The surface that this nanobody came to cover spans β-strands, neighbouring loops and part of a helix on the target, a gamma-butyrobetaine hydroxylase-like N-terminal domain-containing protein from Pseudomonadota.

Target sequence: MARPTDIKLHQKSRVLELHFDDGFECNLTCEYLRVNSPSAEVQGHGPGQEVLQVGKENVGITALTPSGNYALKIHFDDGHDSGLFTWQYLHGLGKHYEENWQRYLDKLQAAGKSRKA

Starting nanobody (VHH): EVQLVESGGRLVRTGGSLRLSCAASGDISSLFVMGWFRQAPGKEREVVAEILLSASVTWHADFVKGRFTISRDNAKNTVYLQMNSLKPEDTAVYYCAASDSYRGRGEYDHWGQGTQVTVSS

Co-folded model of the target and the binder:
């Protein structure tokens, strides 16, 4: 159960930098966070109902707000703010960045789509 | 309707220690981040330390690393800045700030009046 020790929001590069108490550090792009948002808009209403997000290449984060002691609501500049990112979910996104990103690119290719806005 | 009141600033000798307090009151249930800033005469205001209240995540500027520590007392809605090994260049007005959201360093909605810290040779 990793807990955050530092959070940096890099507005120009569109990166959320996270440091955890297990020594893990990661840089999560705003696009990566947006396309993996744990919201119904992205994940659907159950397993296997995920909605492939396209055109999010240039999405930024405008603000982070709390949800209890265990999660962040991330406010994206495309208006999406319905995902609640738990610290555990963010840690997992960091640990599995390469795998999750490749899976996203594979889904785009299979659907004949691209990252382009 | 968020009020921040700093206290603890005073004259202290080089090498001394000082603890600043920031008491938050009013509509504080939505506050997410608090921080300490300072401004010396003729200089721009700079961030000293920050704390995310929900997770107690802290950050300290490099120029105070190892000397200053931000902390909080959840029971009193109070944030502290413990200042050790003080130097004349630490002389400044110290401000407490707070916000209900985090938008990056220096982007705070509520500010206190400040408390003067003077470090003499």
């Amino acid at each position: 159960m990793a807990r955050p020790t530092d959070i940096k929001l890099h507005q120009k590069s569109r990166v959320l930098e996270l440091h955890f108490d297990d020594g893990f550090e990661c840089n999560l792009t705003c696009e990566y966070l947006r396309v993996n948002s744990p919201s119904a808009e992205v994940q659907g209403h159950g397993p296997g109902q995920e909605v492939l997000q396209v055109g999010k290449e240039n999405v930024g984060i405008t603000a982070l707000t709390p949800s209890g002691n265990y999660a962040l609501k991330i406010h994206f500049d495309d208006g999406h703010d319905s995902g609640l990112f738990t610290w555990q979910y963010l840690h997992g996104l960091g640990k599995h960045y390469e795998e999750n990103w490749q899976r996203y690119l594979d889904k785009l290719q299979a659907a004949g789509k691209s990252r382009k806005a | 309707e968020v009020q921040l009141v700093e206290s603890g600033g005073r004259l202290v000798r080089t090498g001394g220690s000082l603890r600043l307090s920031c008491a938050a009151s009013g509509d504080i249930s939505s506050l997410f981040v608090m921080g300490w800033f300072r401004q010396a005469p003729g200089k721009e205001r700079e961030v000293v330390a920050e704390i995310l209240l929900s997770a107690s995540v802290t950050w300290h500027a490099d120029f105070v690393k190892g000397r200053f520590t931000i902390s909080r007392d959840n029971a009193k809605n109070t944030v502290y800045l413990q200042m050790n090994s003080l130097k004349p260049e630490d002389t400044a007005v110290y401000y407490c700030a707070a916000s209900d959201s985090y938008r990056g360093r220096g982007e705070y909605d509520h500010w206190g009046q400040g408390t003067q810290v003077t470090v003499s040779s």

Numbering runs sequentially along each chain rather than by an antibody scheme, and every swap was made in the binder. All structures were predicted and all outcomes came from scoring the modelled interface, with nothing confirmed by experiment. Each variant was compared with the template, the best design up to that point. The first template, the starting nanobody, could not be placed reliably on the target.

## Trial 1: position 101

Ser101 to Asp put a negative charge in CDR3, where the serine had no established contacts. The variant was inferior by the score. Its placement stayed uncertain, so no contact explained the result.

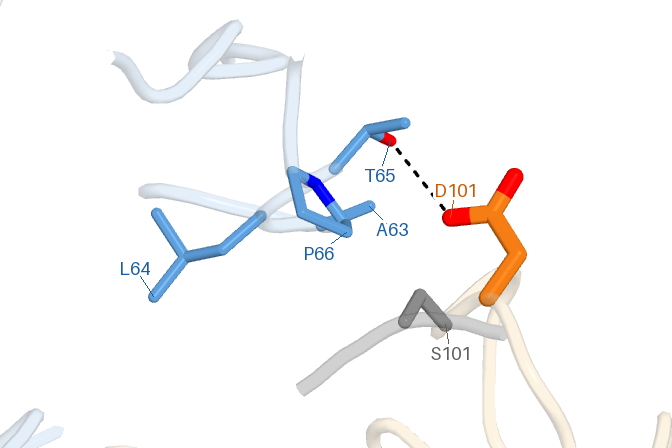
Ser101 to Asp, with the old side chain in gray, the new one in orange and target residues Ala63 through Pro66 in blue. The close-ups each come from a single predicted structure, whose polar contacts are dashed; the text counts only contacts that most of the models share.

## Trial 2: positions 57, 103 and 104

Val57 to Ile in CDR2 came with Arg103 to Asn and Gly104 to Glu in CDR3, all at sites without known partners. Predicted affinity decreased. No dependable binding mode emerged, and the effects could not be separated.

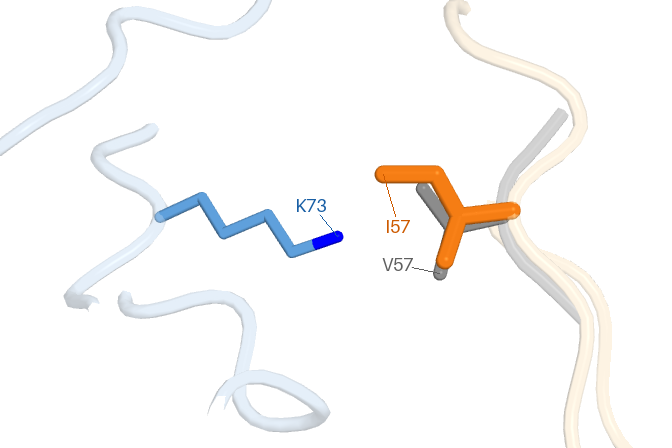
Val57 to Ile near target Lys73, with the old binder laid onto the new pose.

## Trial 3: position 103

Arg103 to Val replaced a long, charged CDR3 side chain with a short, branched one. By the score, the result was inferior to the template, and the interface remained undefined.

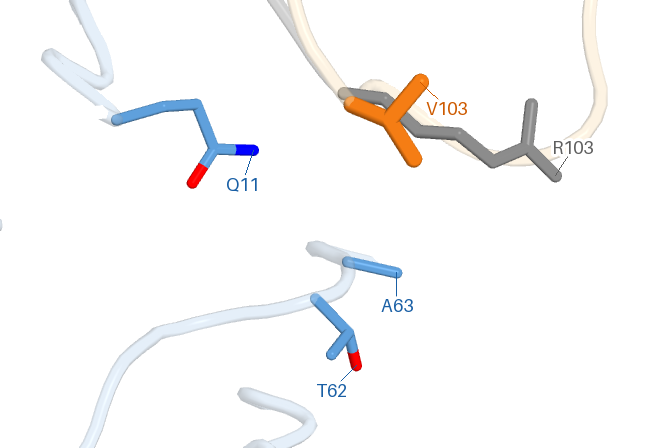
Arg103 to Val with target Gln11, Thr62 and Ala63.

## Trial 4: position 57

Val57 to Thr kept the shape of this CDR2 residue but introduced a hydroxyl. Predicted affinity went down, with no trustworthy complex to show why.

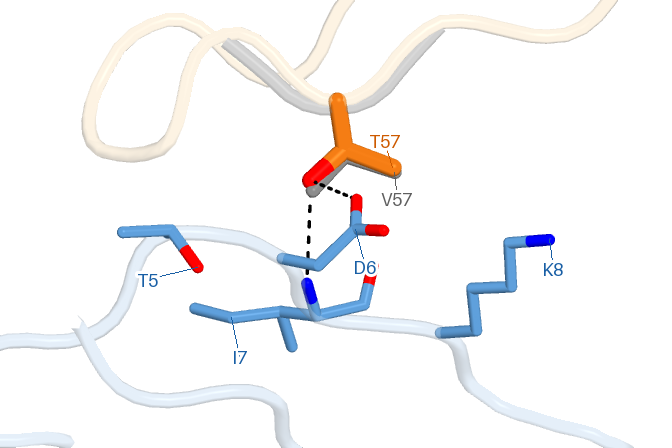
Val57 to Thr beside target Thr5 through Lys8, with the old binder superposed on the new pose.

## Trial 5: position 101

Ser101 to Tyr brought an aromatic ring into CDR3. This design scored as inferior, and its position on the target was still unresolved.

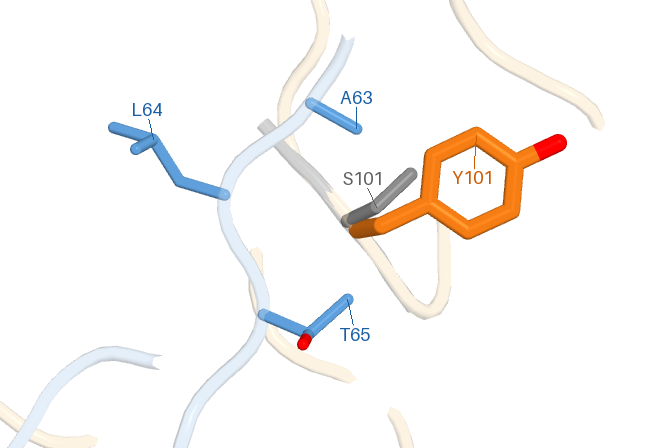
Ser101 to Tyr with target Ala63, Leu64 and Thr65.

## Trial 6: positions 100, 101 and 103

Asp100 to Asn, Ser101 to Leu and Arg103 to Ala made CDR3 less charged and more hydrophobic. A decrease in predicted affinity followed, again without a credible placement. The starting design remained the template.

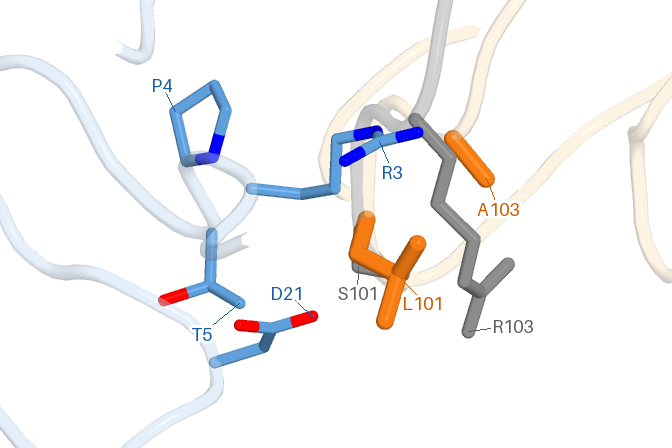
Ser101 to Leu and Arg103 to Ala near target Arg3, Pro4, Thr5 and Asp21, with the old binder laid onto the new pose.

## Trial 7: position 52

Leu52 to Met altered a CDR2 residue that had no assignable contacts. The variant was superior by the score and became the template. The binder now had a defined position, with Met52 resting against target Ile7. The flexible, unbranched methionine may have fitted that branched hydrophobic side chain better than leucine did.

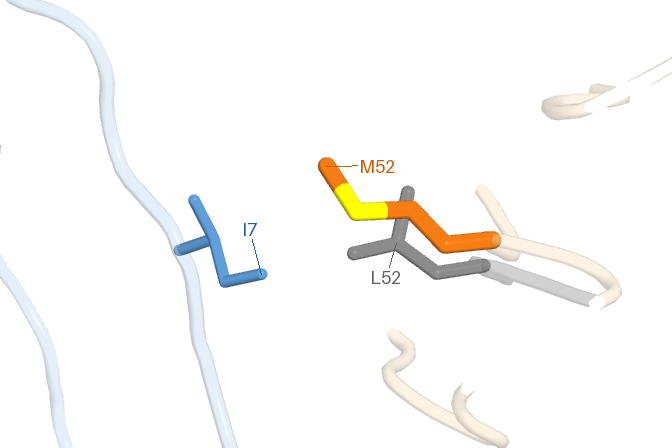
Leu52 to Met beside target Ile7.

## Trial 8: position 101

Ser101 to Leu enlarged a CDR3 residue that grazed target Ala63, Leu64 and Thr65. Predicted affinity decreased sharply, and the placement became unreliable. The serine's faint contacts did not explain so large a loss.

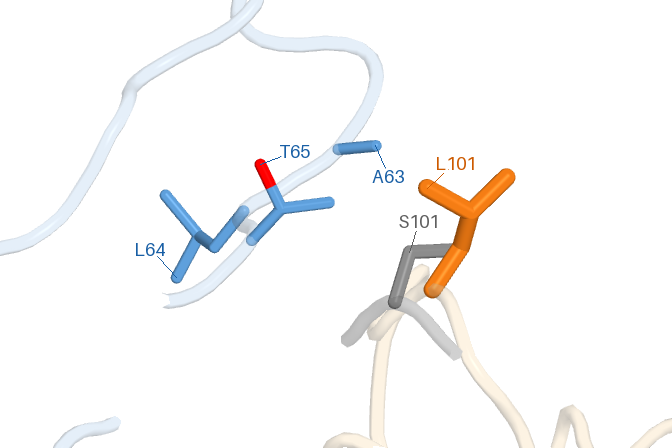
Ser101 to Leu with target Ala63, Leu64 and Thr65.

## Trial 9: position 100

Asp100 to Asn neutralized a CDR3 residue in marginal contact with target Thr65 and Pro66. The design was inferior by the score and lacked a settled binding mode. The charge may have helped organize the loop in this template, though the contacts did not show it.

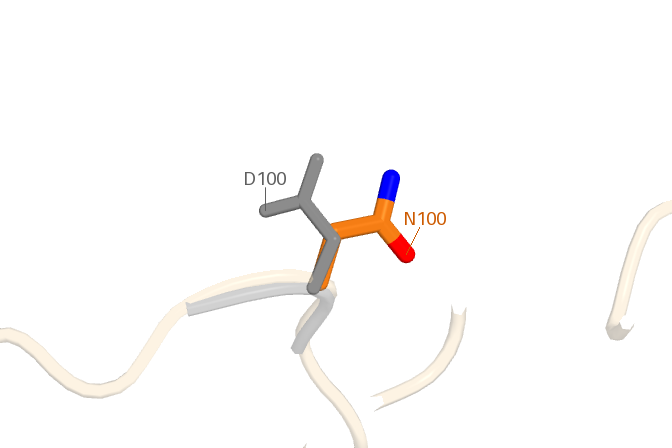
Asp100 to Asn, with no target residue near enough to draw.

## Trial 10: positions 57, 100 and 101

Val57 to Ala was combined with Asp100 to Asn and Ser101 to Leu. Val57 had lain against target Pro4 through Ile7, while the CDR3 pair skimmed Ala63 through Pro66. The combination proved far inferior by the score and could not be placed with confidence. Both CDR3 swaps had already hurt this template singly, so the alanine was not necessarily responsible.

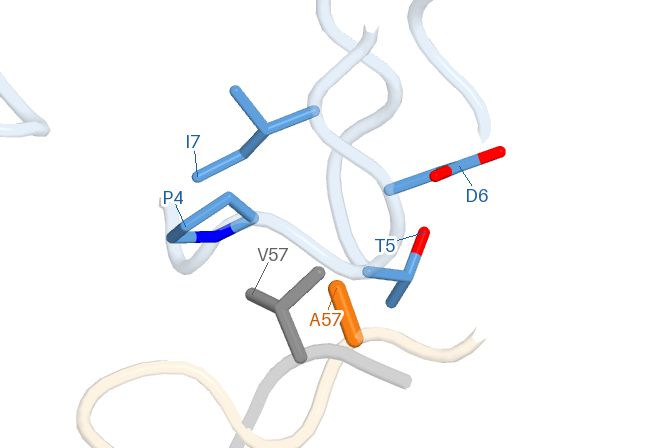
Val57 to Ala with target Pro4 through Ile7.

## Trial 11: position 102

Tyr102 to Arg replaced a CDR3 residue that pressed against target Leu64 and was hydrogen-bonded to it, backbone to backbone. There was a large decrease in predicted affinity, and the defined interface disappeared. Arginine offers the same backbone groups, so exchanging a ring for a charge beside a hydrophobic residue was the likelier cause.

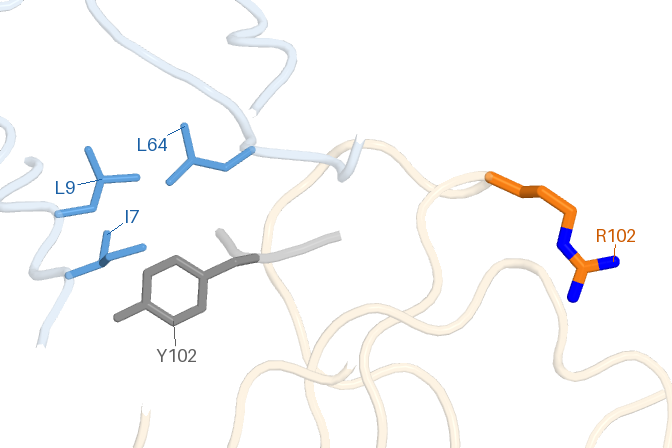
Tyr102 to Arg among target Ile7, Leu9 and Leu64, with the variant laid onto the template's pose.

## Trial 12: positions 55, 57 and 102

Ala55 to Val and Val57 to Met in CDR2 accompanied Tyr102 to Arg. On the target, Ala55 had touched Trp87, Val57 the stretch from Pro4 to Ile7, and Tyr102 Leu64. The score rated this variant far inferior, and its placement was uncertain. Arg102 could have accounted for that alone, leaving the CDR2 swaps unjudged.

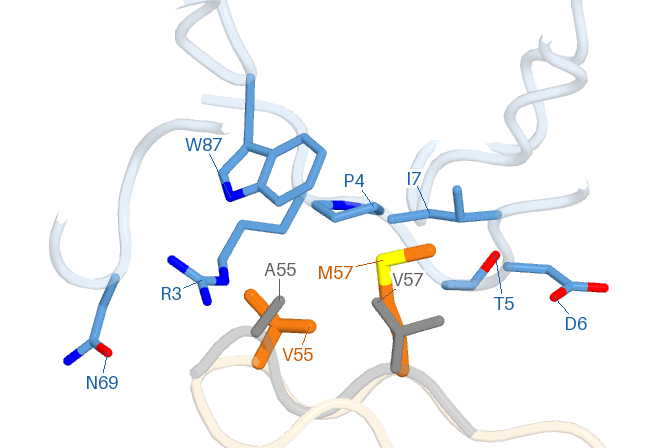
Val57 to Met and Ala55 to Val near target Arg3 through Ile7, Asn69 and Trp87, with the variant superposed on the template's pose.

## Trial 13: positions 28, 56 and 103

Ile28 to Thr in CDR1 and Ser56 to Arg in CDR2 changed residues without persistent target contacts. Alongside them, Arg103 to Tyr changed one that leaned on target Ala63 and hydrogen-bonded through its backbone to Gln11. Predicted affinity decreased steeply. No reliable complex remained, and no single swap could be blamed.

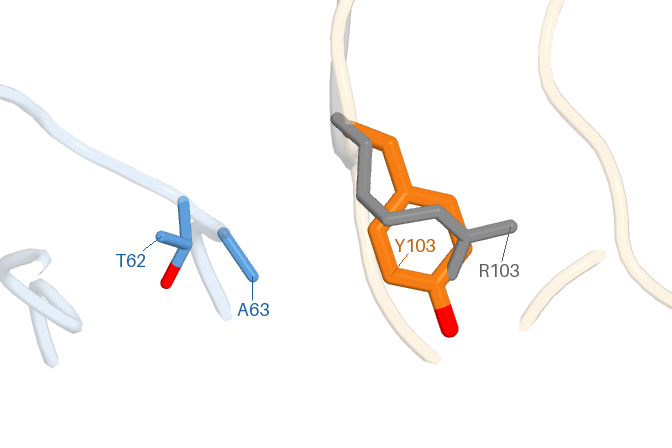
Arg103 to Tyr with target Thr62 and Ala63.

## Trial 14: positions 57, 101 and 105

Val57 to Ala and Ser101 to Leu were joined by Arg105 to Leu in CDR3. Val57 had covered target Pro4 through Ile7, whereas Ser101 only brushed Ala63 through Thr65, and Arg105 only brushed Asp6 through Lys8. Predicted affinity increased, and all three swaps entered the template.

Ala57 kept contact with target Pro4, Asp6 and Ile7, Leu101 retained the serine's light contacts, and Leu105 settled against target Gln11. Elsewhere, binder Glu50 gained a salt bridge to target Lys8, and binder Thr58 gained backbone-to-backbone hydrogen bonds with target Thr5 and Ile7. Binder Arg103 lost its contact with Ala63.

Removing a positive charge near Lys8 may have favored the salt bridge, and the smaller alanine may have let the backbones approach. Trial 10 shared Ala57 and Leu101 but also carried Asn100, so it did not isolate the effect of Leu105.

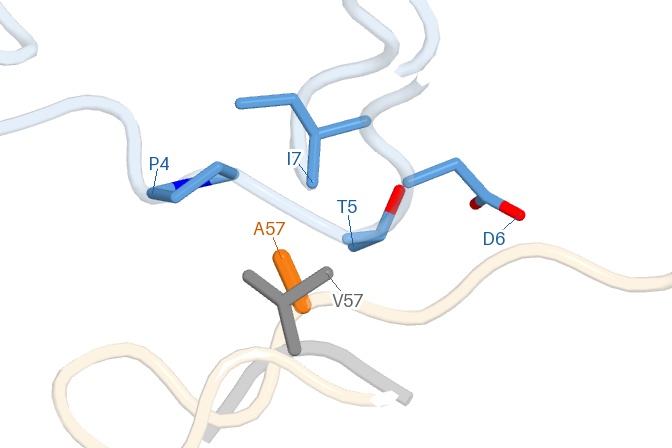
Val57 to Ala alongside target Pro4, Thr5, Asp6 and Ile7.

## Trial 15: positions 52, 57 and 105

Met52 to Phe, Ala57 to Thr and Leu105 to Arg were made together. Met52 had contacted target Ile7, Ala57 had met Pro4, Asp6 and Ile7, and Leu105 had rested on Gln11. The result was far inferior by the score, with no dependable placement. Extra bulk around Ile7 or the restored charge could have been responsible.

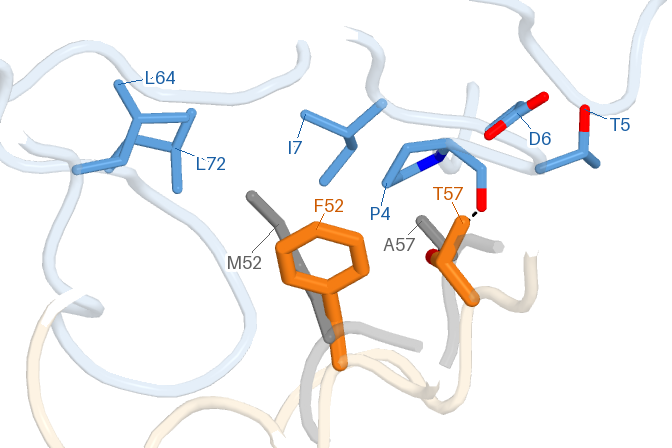
Ala57 to Thr and Met52 to Phe with target Pro4 through Ile7, Leu64 and Leu72.

## Trial 16: position 100

Asp100 to Asn was made in the current template, where the aspartate still grazed target Thr65 and Pro66. Predicted affinity decreased greatly, and the binding mode became uncertain. Such slight contacts offered no explanation.

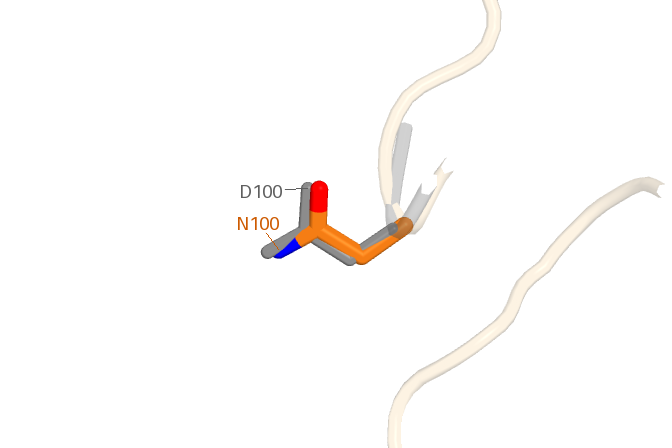
Asp100 to Asn, with no target residue within drawing distance.

## Trial 17: positions 55, 56 and 100

Ala55 to Ile and Ser56 to Gly in CDR2 came with Asp100 to Asn. Ala55 had sat against target Trp87, while Ser56 lightly touched Thr5, and Asp100 skimmed Thr65 and Pro66. This variant was far superior by the score, and all three swaps were kept.

Ile55 lay against Trp87, Gly56 made no lasting target contact, and Asn100 just reached Thr65. Since Asn100 alone had hurt the same template, the gain pointed to the CDR2 pair, though to neither member individually. Isoleucine may have covered more of the tryptophan ring, and glycine may have let the loop bend to accommodate it.

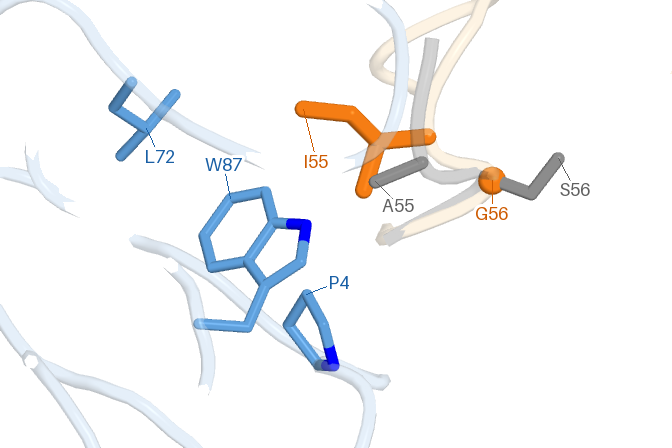
Ala55 to Ile and Ser56 to Gly with target Pro4, Leu72 and Trp87.

## Final design

The design from trial 17 was the best overall, far superior to the start by the score and with a confidently predicted interface. It carried Leu52 to Met, Ala55 to Ile, Ser56 to Gly, Val57 to Ala, Asp100 to Asn, Ser101 to Leu and Arg105 to Leu.

Final sequence: EVQLVESGGRLVRTGGSLRLSCAASGDISSLFVMGWFRQAPGKEREVVAEIMLSIGATWHADFVKGRFTISRDNAKNTVYLQMNSLKPEDTAVYYCAASNLYRGLGEYDHWGQGTQVTVSS

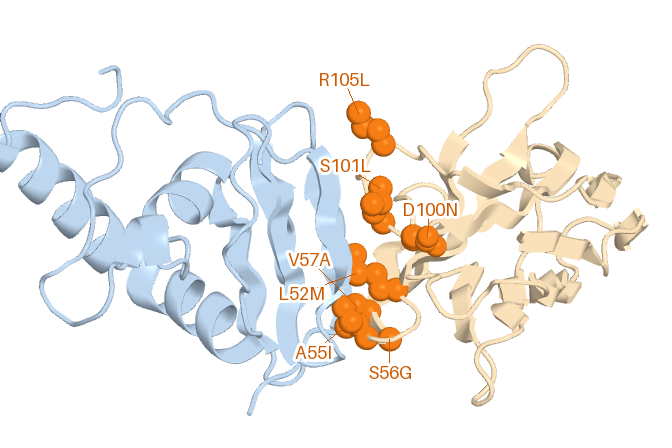
The final complex, with the target in pale blue, the binder in pale orange and side chains that differ from the start as orange spheres.

## What the target favored

In and around CDR2, the predictions favored hydrophobic contacts flanking a backbone pairing between binder Thr58 and target Thr5 and Ile7. Flexible Met52 met target Ile7, aliphatic Ile55 (paired with Gly56) met Trp87, and small Ala57 fitted against Asp6 and Ile7. Target Lys8 took an acidic partner, Glu50, and an aromatic one, Trp59.

In CDR3, they favored an aromatic Tyr102, which lay against target Leu9 and Leu64 and hydrogen-bonded to the backbone of each. Nonpolar Leu105 and the backbone of Arg103 engaged target Gln11, and Leu101 met Ala63. Phe32 of CDR1 covered target Thr65 and Pro66.

The predictions argued against arginine at binder position 102 and, less directly, against replacing Arg103 or combining bulkier residues at 52 and 57 with arginine at 105. Leu101 and Asn100 each decreased predicted affinity alone and appeared in superior designs only alongside other swaps.